Engineer: The target is an HNH endonuclease from Pseudomonas.

Target sequence: MTDCSVPELLRASHIKPWRAASPTERLDPFNGLLLTPNLDLAFDQGLISFDDQGQILIGEDLDPDSARALNITPHLRLRQIEPRHRAYLAWHREHLFRK

Starting minibinder: SNMSKEEILDFAQEMIRNYVLGLRESGMSPSTRELMLKVLIRTSLEEFVSKRTIRLVQNLAVKVLKAKGGVEKKLREAIEEAKKIIRKDLENQ

Structure prediction before any mutation:
């Protein structure tokens, strides 16, 4: 996650999308990550994901020049991954991430 | 598919309840909880209601997030007020 603390500049889309999520998962605040709009879109499109420690995973379909233009760097790390995020992130890596 | 007004109100009720209680149970700092709650509420409601309505609902939910006691009663009251605000917005569209 970037250092942005302005809520209006952040997105929190579902990690496990609505159509795949149970009713309980749809209402779980940990089925969402605080991301800037560029990171949120890349994550939703499966061009990036994150490991259990919040370290960014960049897929092959996001070329280095596009990543640089969007300020998506290989050293990005989400600072506040809760244990309750991890199952959702594992699902994302398995089903949406375009390795 | 399109949600009815009553479905939107039921969603908002359950969303506020689950987000506030879930974040209160988290290990996140108070500032992170507030930031996350505000973003989650906006992302959940932005397709249904105005920015002003979103800000009012955020303020109600944050007060309960920060409450030091009486959480169940305060949450119930905040949800009922939020639903009134959302209903008014939906009816004025």
């Amino acid at each position: 996650m970037t250092d942005c603390s302005v809520p209006e500049l952040l997105r929190a889309s579902h990690i496990k999308p609505w159509r795949a999520a149970s009713p309980t998962e749809r209402l779980d605040p940990f089925n969402g990550l605080l991301l800037t709009p560029n990171l949120d879109l890349a994550f939703d499109q499966g061009l990036i994901s994150f490991d259990d420690q919040g370290q960014i995973l960049i897929g092959e379909d996001l070329d280095p020049d596009s990543a640089r233009a969007l300020n998506i760097t290989p050293h990005l790390r989400l600072r506040q991954i809760e244990p309750r995020h991890r199952a959702y992130l594992a699902w994302h890596r398995e089903h949406l991430f375009r390795k | 598919s399109n949600m009815s007004k009553e479905e939107i109100l039921d969603f908002a009720q359950e969303m506020i309840r689950n987000y506030v209680l879930g974040l209160r149970e988290s290990g996140m700092s108070p500032s992170t909880r507030e930031l996350m709650l505000k973003v989650l509420i906006r992302t959940s409601l932005e397709e249904f209601v105005s920015k002003r309505t979103i800000r009012l609902v955020q303020n109600l939910a944050v007060k309960v997030l920060k409450a030091k006691g009486g959480v169940e009663k305060k949450l119930r009251e905040a949800i009922e007020e939020a639903k009134k605000i959302i209903r008014k917005d939906l009816e004025n569209q």

Analyst: All structures and binding effects here are computed, not measured, and may be mistaken.

Engineer: The first trial is F11M+V39L. Binder F11 rests on target L27, and V39 sits among target P7, L10, R11, A12 and L34. Does predicted binding increase, decrease or stay unchanged?

Analyst: It decreases sharply. M11 finds no lasting partner and L39 loses target P7. Binder K38 also leaves P7, and the salt bridge from binder E46 to target R11 breaks. The longer leucine may nudge the second helix out of place, though F11M could share the blame.

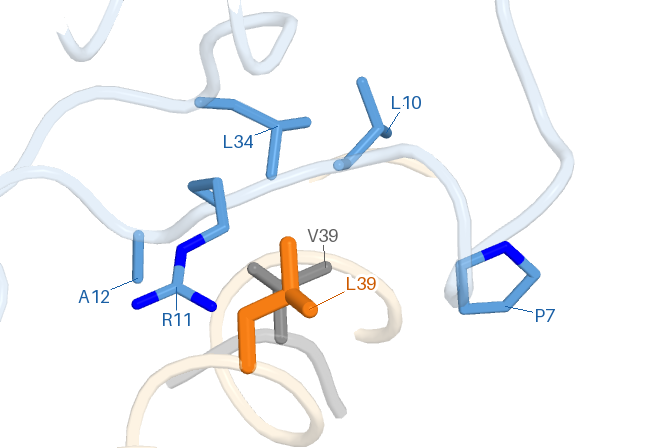
V39L with target P7, L10, R11, A12 and L34; close-ups show the old side chain in gray, the new in orange and target residues in blue. The close-ups each come from a single predicted structure, whose polar contacts are dashed; only those that persist from model to model count as bonds in the text.

Engineer: Next is G22K+M28R. Binder G22 grazes target P29, F30 and R84. Loop residue M28 lies against target F30 and E82, with a backbone hydrogen bond to E82. Is this modelled as stronger or weaker than the incumbent, our best design so far?

Analyst: Much weaker, with no reliable bound arrangement to inspect. Lysine may crowd the space glycine leaves, and arginine may suit the aromatic F30 less than methionine does.

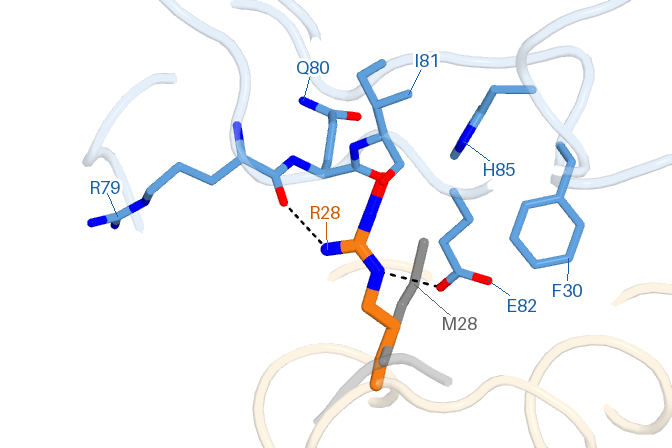
M28R with target F30, Q80, E82 and their neighbours.

Engineer: In S26V+L40E, binder S26 touches target F30 from the loop, while L40 meets target A12 and P29. Is the predicted change favourable?

Analyst: No, strongly unfavourable, and the binder's position is uncertain. Burying a carboxylate beside alanine and proline is plausibly costly, but the valine's effect can't be separated out.

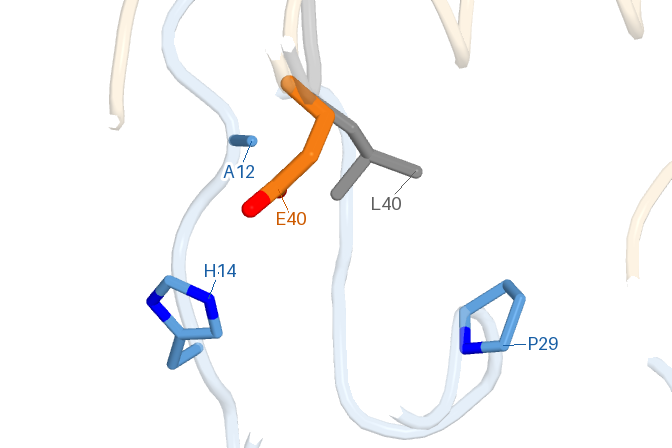
L40E with target A12, H14 and P29.

Engineer: Take Y19I+E46Y. Binder Y19, in the first helix, covers target L27 and P29, and E46 pairs with target R11. Is the forecast gain, loss or neutral?

Analyst: A large loss. I19 only brushes P29, Y46 makes no consistent contact, and binder L23 slips off P29 too. Isoleucine probably lacks the reach to span that hydrophobic patch.

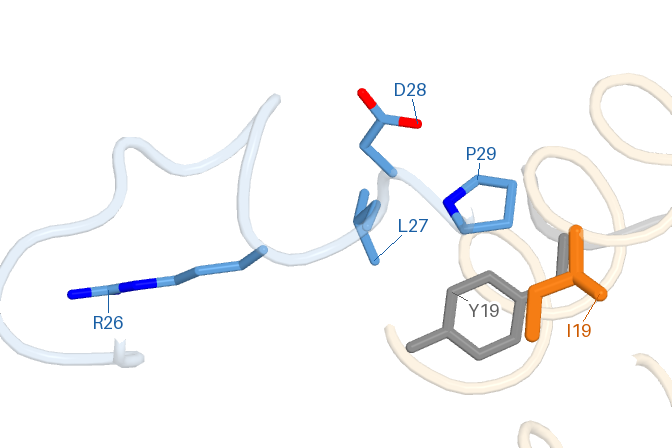
Y19I with target R26, L27, D28 and P29.

Engineer: M28K+E46H replaces the binder methionine beside target F30 and E82, and the glutamate paired with target R11. Do you expect a better or worse binder?

Analyst: A far worse one. K28 forms a salt bridge with E82 and a hydrogen bond to the target's Q80 backbone, but gives up F30. H46 stays off the target. New polar bonds must pay for shedding water, so they may not make up for what is lost.

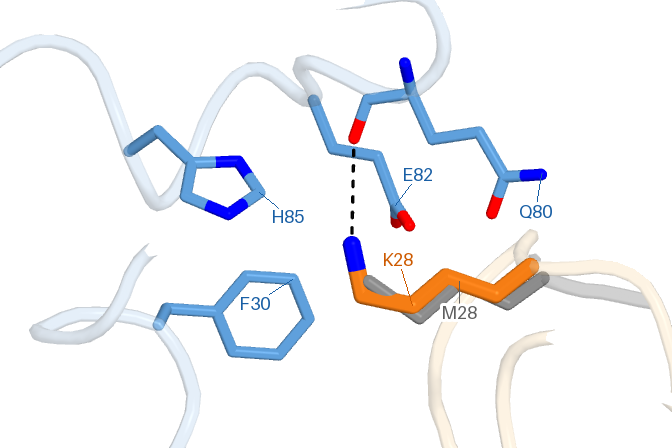
M28K with target F30, Q80, E82 and H85.

Engineer: Now T32Y+K63E. Binder T32, in the second helix, touches target Q80. K63, in the third, has no regular partner on the target. How do you classify predicted binding?

Analyst: Increased, so this becomes the incumbent. Y32 reaches target L34 and R79 as well as Q80, and binder S29 gains a hydrogen bond to Q80. The broad ring probably covers surface that threonine leaves open. E63 remains out of contact, although an indirect contribution is possible.

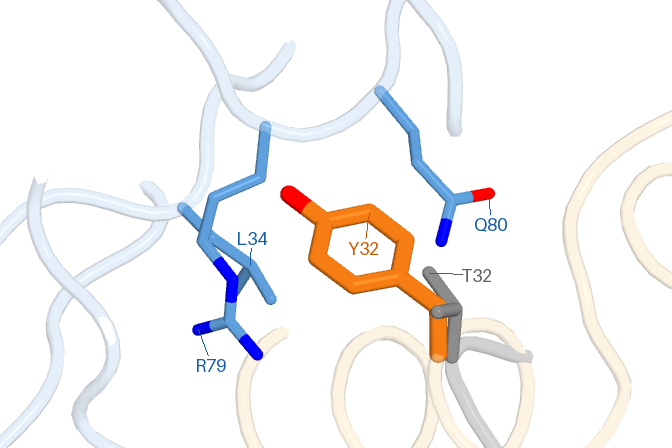
T32Y with target L34, R79 and Q80.

Engineer: Y32R+R42L swaps out that tyrosine on target L34, R79 and Q80. Binder R42 hydrogen-bonds to the backbone of target P7 and L10, touches E8, and lies near the like-charged R11. Stronger or weaker in the prediction?

Analyst: Much weaker. R32 puts positive charge beside R79, L42 keeps only E8, and binder M28 loses its packing against F30 and E82. Leucine's side chain cannot donate hydrogen bonds, and relieving repulsion from R11 doesn't rescue the pair.

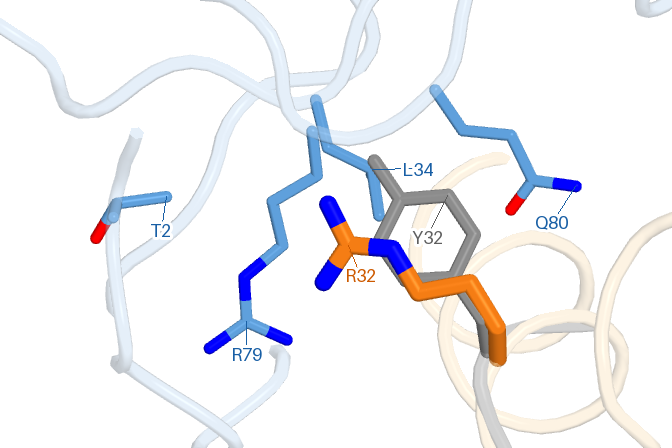
Y32R with target T2, L34, R79 and Q80.

Engineer: With L23W+R42Y, binder L23 starts against target P29, and R42 bonded to the target backbone at P7 and L10. Is that computed to be favourable?

Analyst: No, it is heavily unfavourable. W23 reaches both P29 and F30, but binder M28 leaves F30 and Y19 leaves L27. Y42 merely skims R11. Tryptophan may displace its neighbours, while tyrosine doesn't reproduce arginine's bonds.

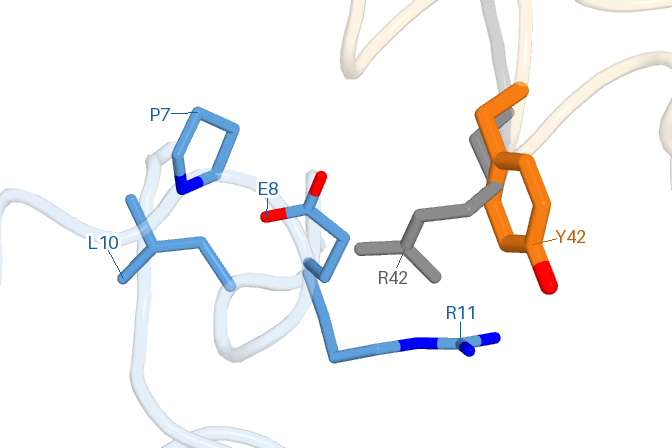
R42Y with target P7, E8, L10 and R11.

Engineer: L23K+Y32F changes the binder's leucine on target P29 and its tyrosine on target L34, R79 and Q80. What label does predicted binding get?

Analyst: Loss, and a large one, with no trustworthy placement of the binder. Lysine brings charge to a nonpolar contact, which could be enough, so we can't tell whether the tyrosine hydroxyl matters.

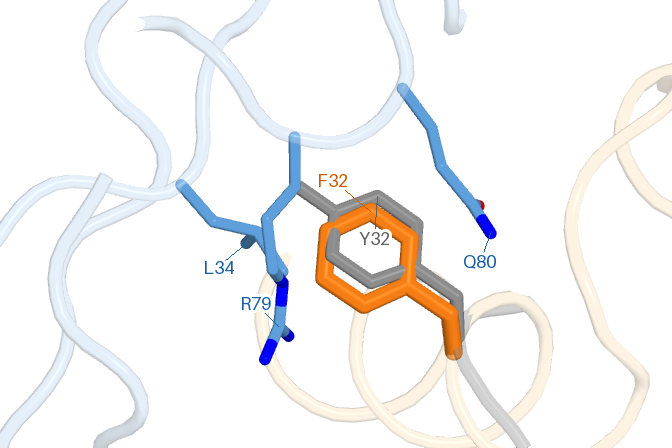
Y32F with target L34, R79 and Q80.

Engineer: In F11Y+E46Q, binder F11 leans on target L27 and E46 has its salt bridge to target R11. Is the modelled binder better or worse?

Analyst: Neither; it is comparable, and the incumbent stays. Y11 keeps L27 and adds target W18, while Q46 sits at the fringe of R11. Either the salt bridge is dispensable or the added aromatic contact offsets its loss.

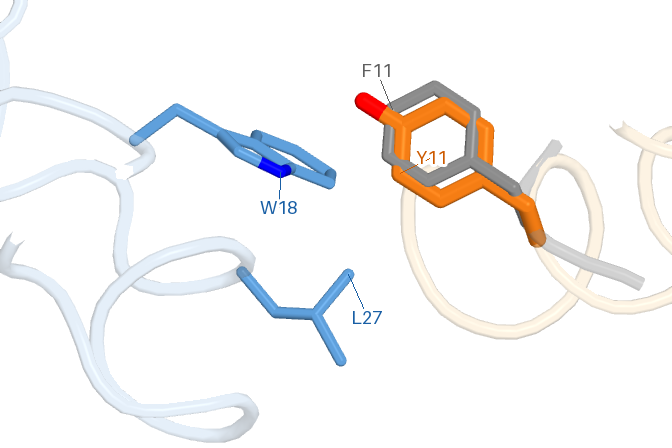
F11Y with target W18 and L27.

Engineer: Y32D+E46K alters the binder's ring over target L34, R79 and Q80, and its acid beside target R11. Does expected binding rise, fall or hold?

Analyst: It falls steeply. D32 makes a salt bridge with R79, but its other contacts go, as do binder S29's hydrogen bonds to Q80. K46 faces R11 with the same charge. The new ion pair seems too little to cover the missing ring and the repulsion.

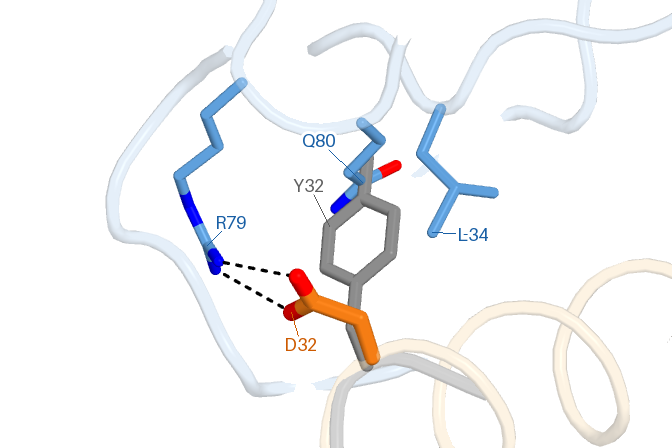
Y32D with target L34, R79 and Q80.

Engineer: Y32A+E46S shrinks those same binder residues, the one on target L34, R79 and Q80 and the one paired with target R11. Is it predicted stronger or weaker?

Analyst: Far weaker. A32 retains only Q80, and S46 falls short of the target. In the binder's loop, M28 leaves F30 and S29 loses its backbone bond to Q80. That suggests the tyrosine also helps seat the loop.

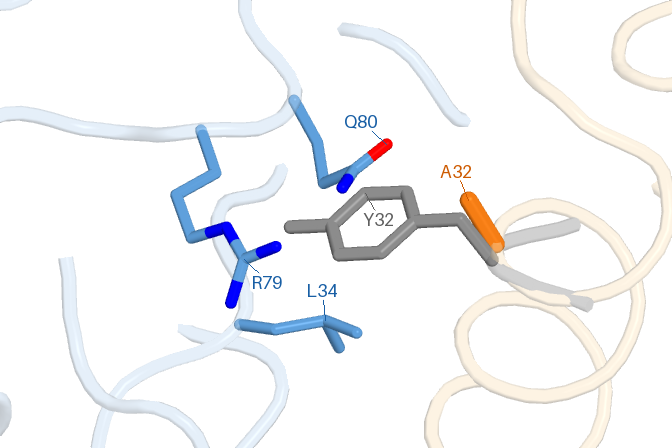
Y32A with target L34, R79 and Q80.

Engineer: Next comes L40A+T43N. Binder L40 contacts target A12 and P29. In the incumbent, T43 touches A12 and hydrogen-bonds to its backbone. Is the forecast favourable?

Analyst: Yes, favourable, and both edits carry forward. A40 only grazes A12, while N43 keeps the backbone bond and lies along target R11. Binder M36 gains L33, though S26 and M28 lose packing against E82. A smaller residue may let the helix settle against the target's strand, but neither edit is tested alone.

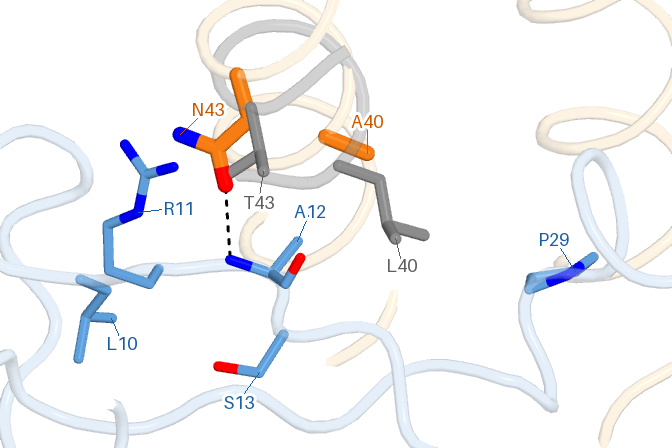
T43N+L40A with target L10, R11, A12, S13 and P29.

Engineer: For M15F+L23I, binder M15 is in marginal contact with target L27, and L23 rests on target P29. Gain, loss or neutral, as computed?

Analyst: A loss. F15 is just as marginal and I23 still meets P29. Binder Y19 picks up D28 while M36 drops L33. These small shifts don't clearly explain the result.

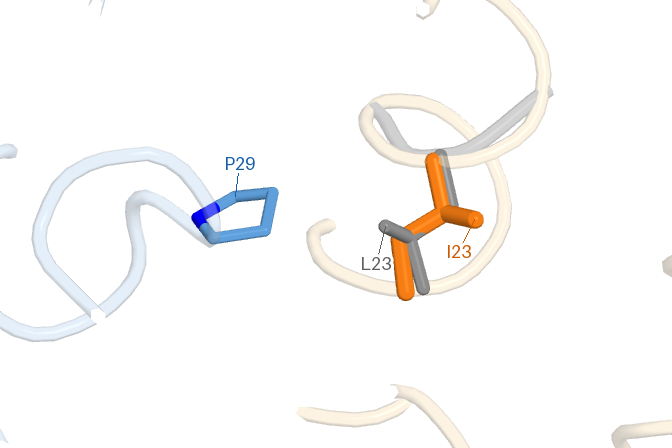
L23I with target P29.

Engineer: M15K+Y32R replaces the binder methionine at the edge of target L27 and the tyrosine on target L34, R79 and Q80. Should we expect a better or worse binder?

Analyst: Much worse. K15 brushes target H14, R26 and L27. R32 again confronts R79, and binder M28 loses F30 while S29 loses a hydrogen bond to Q80. Both arginine trials are consistent with a cost from lost ring packing and charge repulsion.

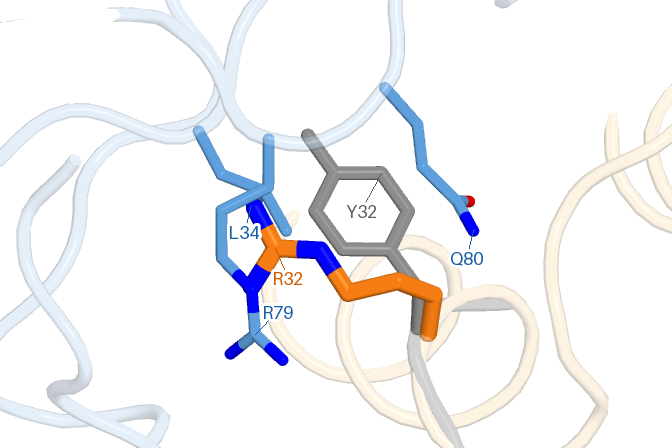
Y32R with target L34, R79 and Q80.

Engineer: In Y19R+S26H, binder Y19 spans target L27 and P29, and S26 is next to target F30. Is predicted binding increased, decreased or unchanged?

Analyst: Greatly decreased, and no dependable complex emerges. Arginine may be a poor cover for the hydrophobic patch. Histidine, like valine earlier, may be too bulky for this loop position.

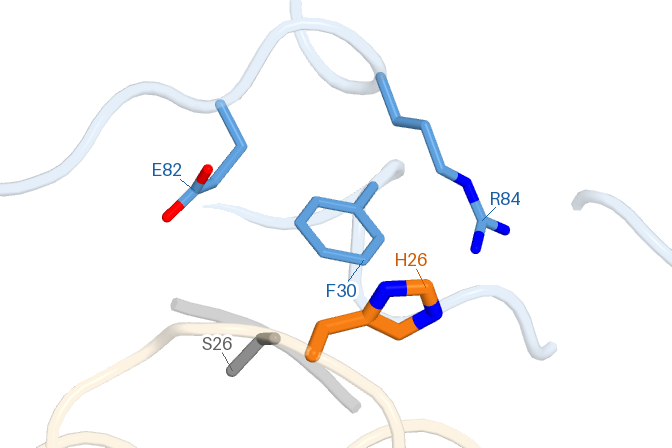
S26H with target F30, E82 and R84.

Engineer: Y19D+N43Y changes the binder's tyrosine on target L27 and P29, and the asparagine that touches target R11 and bonds to the A12 backbone. Is it modelled as stronger or weaker?

Analyst: Weaker by a wide margin. D19 hardly reaches its patch. Y43 lies against R11 and A12 without the hydrogen bond, and binder E46 loses its salt bridge. Aspartate seems ill suited to nonpolar partners, and the new ring may be too large.

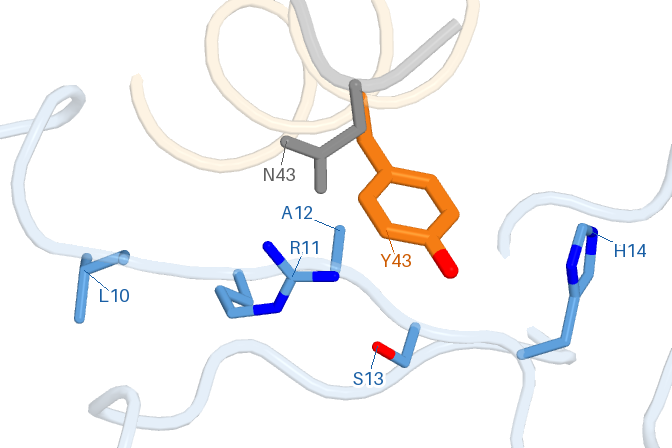
N43Y with target L10, R11, A12, S13 and H14.

Engineer: Consider Y19L+L35N. Binder Y19 covers target L27 and P29, and L35 nestles among target S5, P7, L10 and L34. Is this predicted to be favourable?

Analyst: No, very unfavourable. L19 holds only P29 and N35 only P7. Binder Y32 also leaves R79, and K38 leaves P7. Leucine appears unable to match the tyrosine's span, and polar asparagine probably fits the largely hydrophobic hollow poorly.

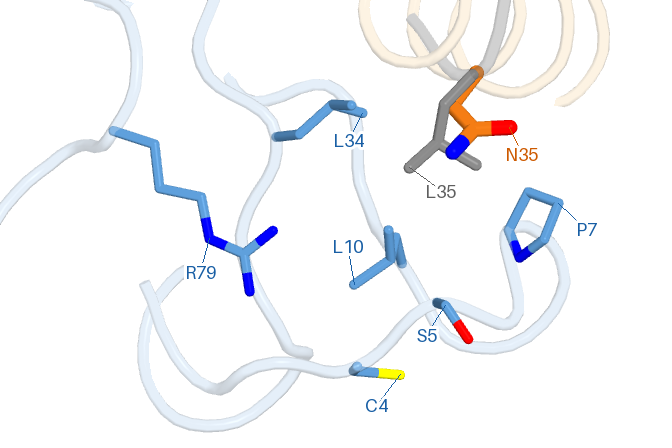
L35N with target S5, P7, L10, L34 and their neighbours.

Engineer: In N18R+M36F, binder N18 touches target L27, and M36 lies on target L33 and L34. Is the computed result gain, loss or neutral?

Analyst: A gain, making this the incumbent. R18 keeps L27 and hydrogen-bonds to the target's T24 backbone. F36 meets target A12, P29, G32 and L34, and binder M15 settles onto L27, although Y32 loses R79. The ring may use space opened by L40A, but the credit belongs to the pair.

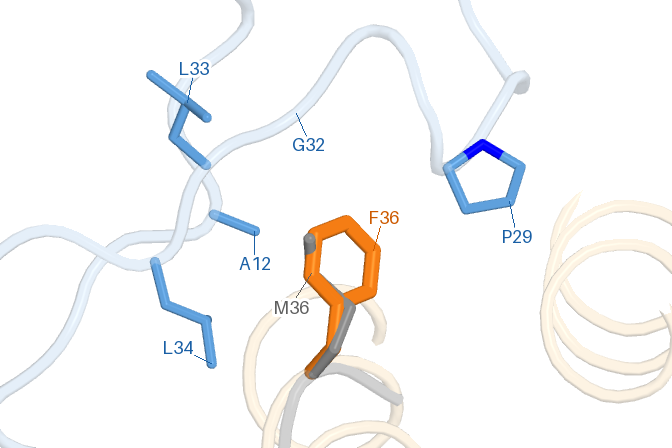
M36F with target A12, P29, G32, L33 and L34.

Engineer: Which design is best overall?

Analyst: That last one, carrying N18R+T32Y+M36F+L40A+T43N+K63E. It is predicted to bind far better than the start, with a confidently modelled interface.

Final sequence: SNMSKEEILDFAQEMIRRYVLGLRESGMSPSYRELFLKVAIRNSLEEFVSKRTIRLVQNLAVEVLKAKGGVEKKLREAIEEAKKIIRKDLENQ

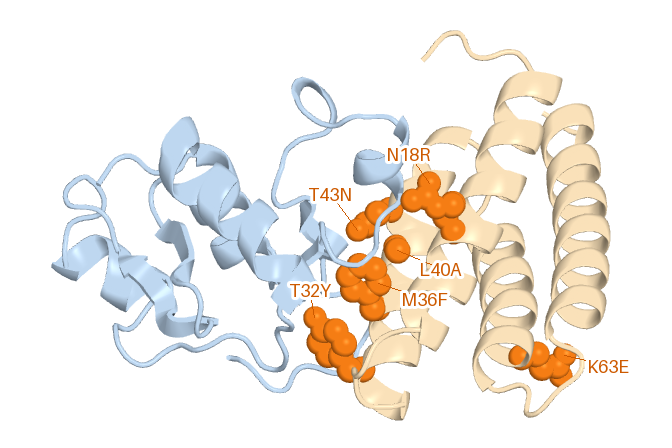
The final complex, with the target pale blue, the binder pale orange and side chains that differ from the start as orange spheres.

Engineer: What does this target want from a binder?

Analyst: The predictions favour a hydrophobic centre edged by hydrogen bonds to the target's backbone, though paired edits leave each position's share uncertain. On the binder's second helix, L35, F36 and V39 cover the surface around target P7, L10, A12 and L34, with a small alanine at 40 and tyrosine at 32 reaching L34 and Q80. On the first helix, Y19, M15 and L23 cover target L27 and P29, and position 11 accepts either phenylalanine or tyrosine.

At the edges, they favour binder R18 bonding to target T24, R42 to P7 and L10, and N43 to A12. The binder's loop does best with a small S26, M28 against target F30, and hydrogen bonds from G27, M28 and S29 to target E82 and Q80. Binder 46, beside target R11, favours glutamate, with glutamine tolerated alongside F11Y.

The predictions argue against charged or polar residues in the hydrophobic patches, positive charge at binder 32 or 46, losing the rings at 19 and 32, and giving up packing to gain a salt bridge.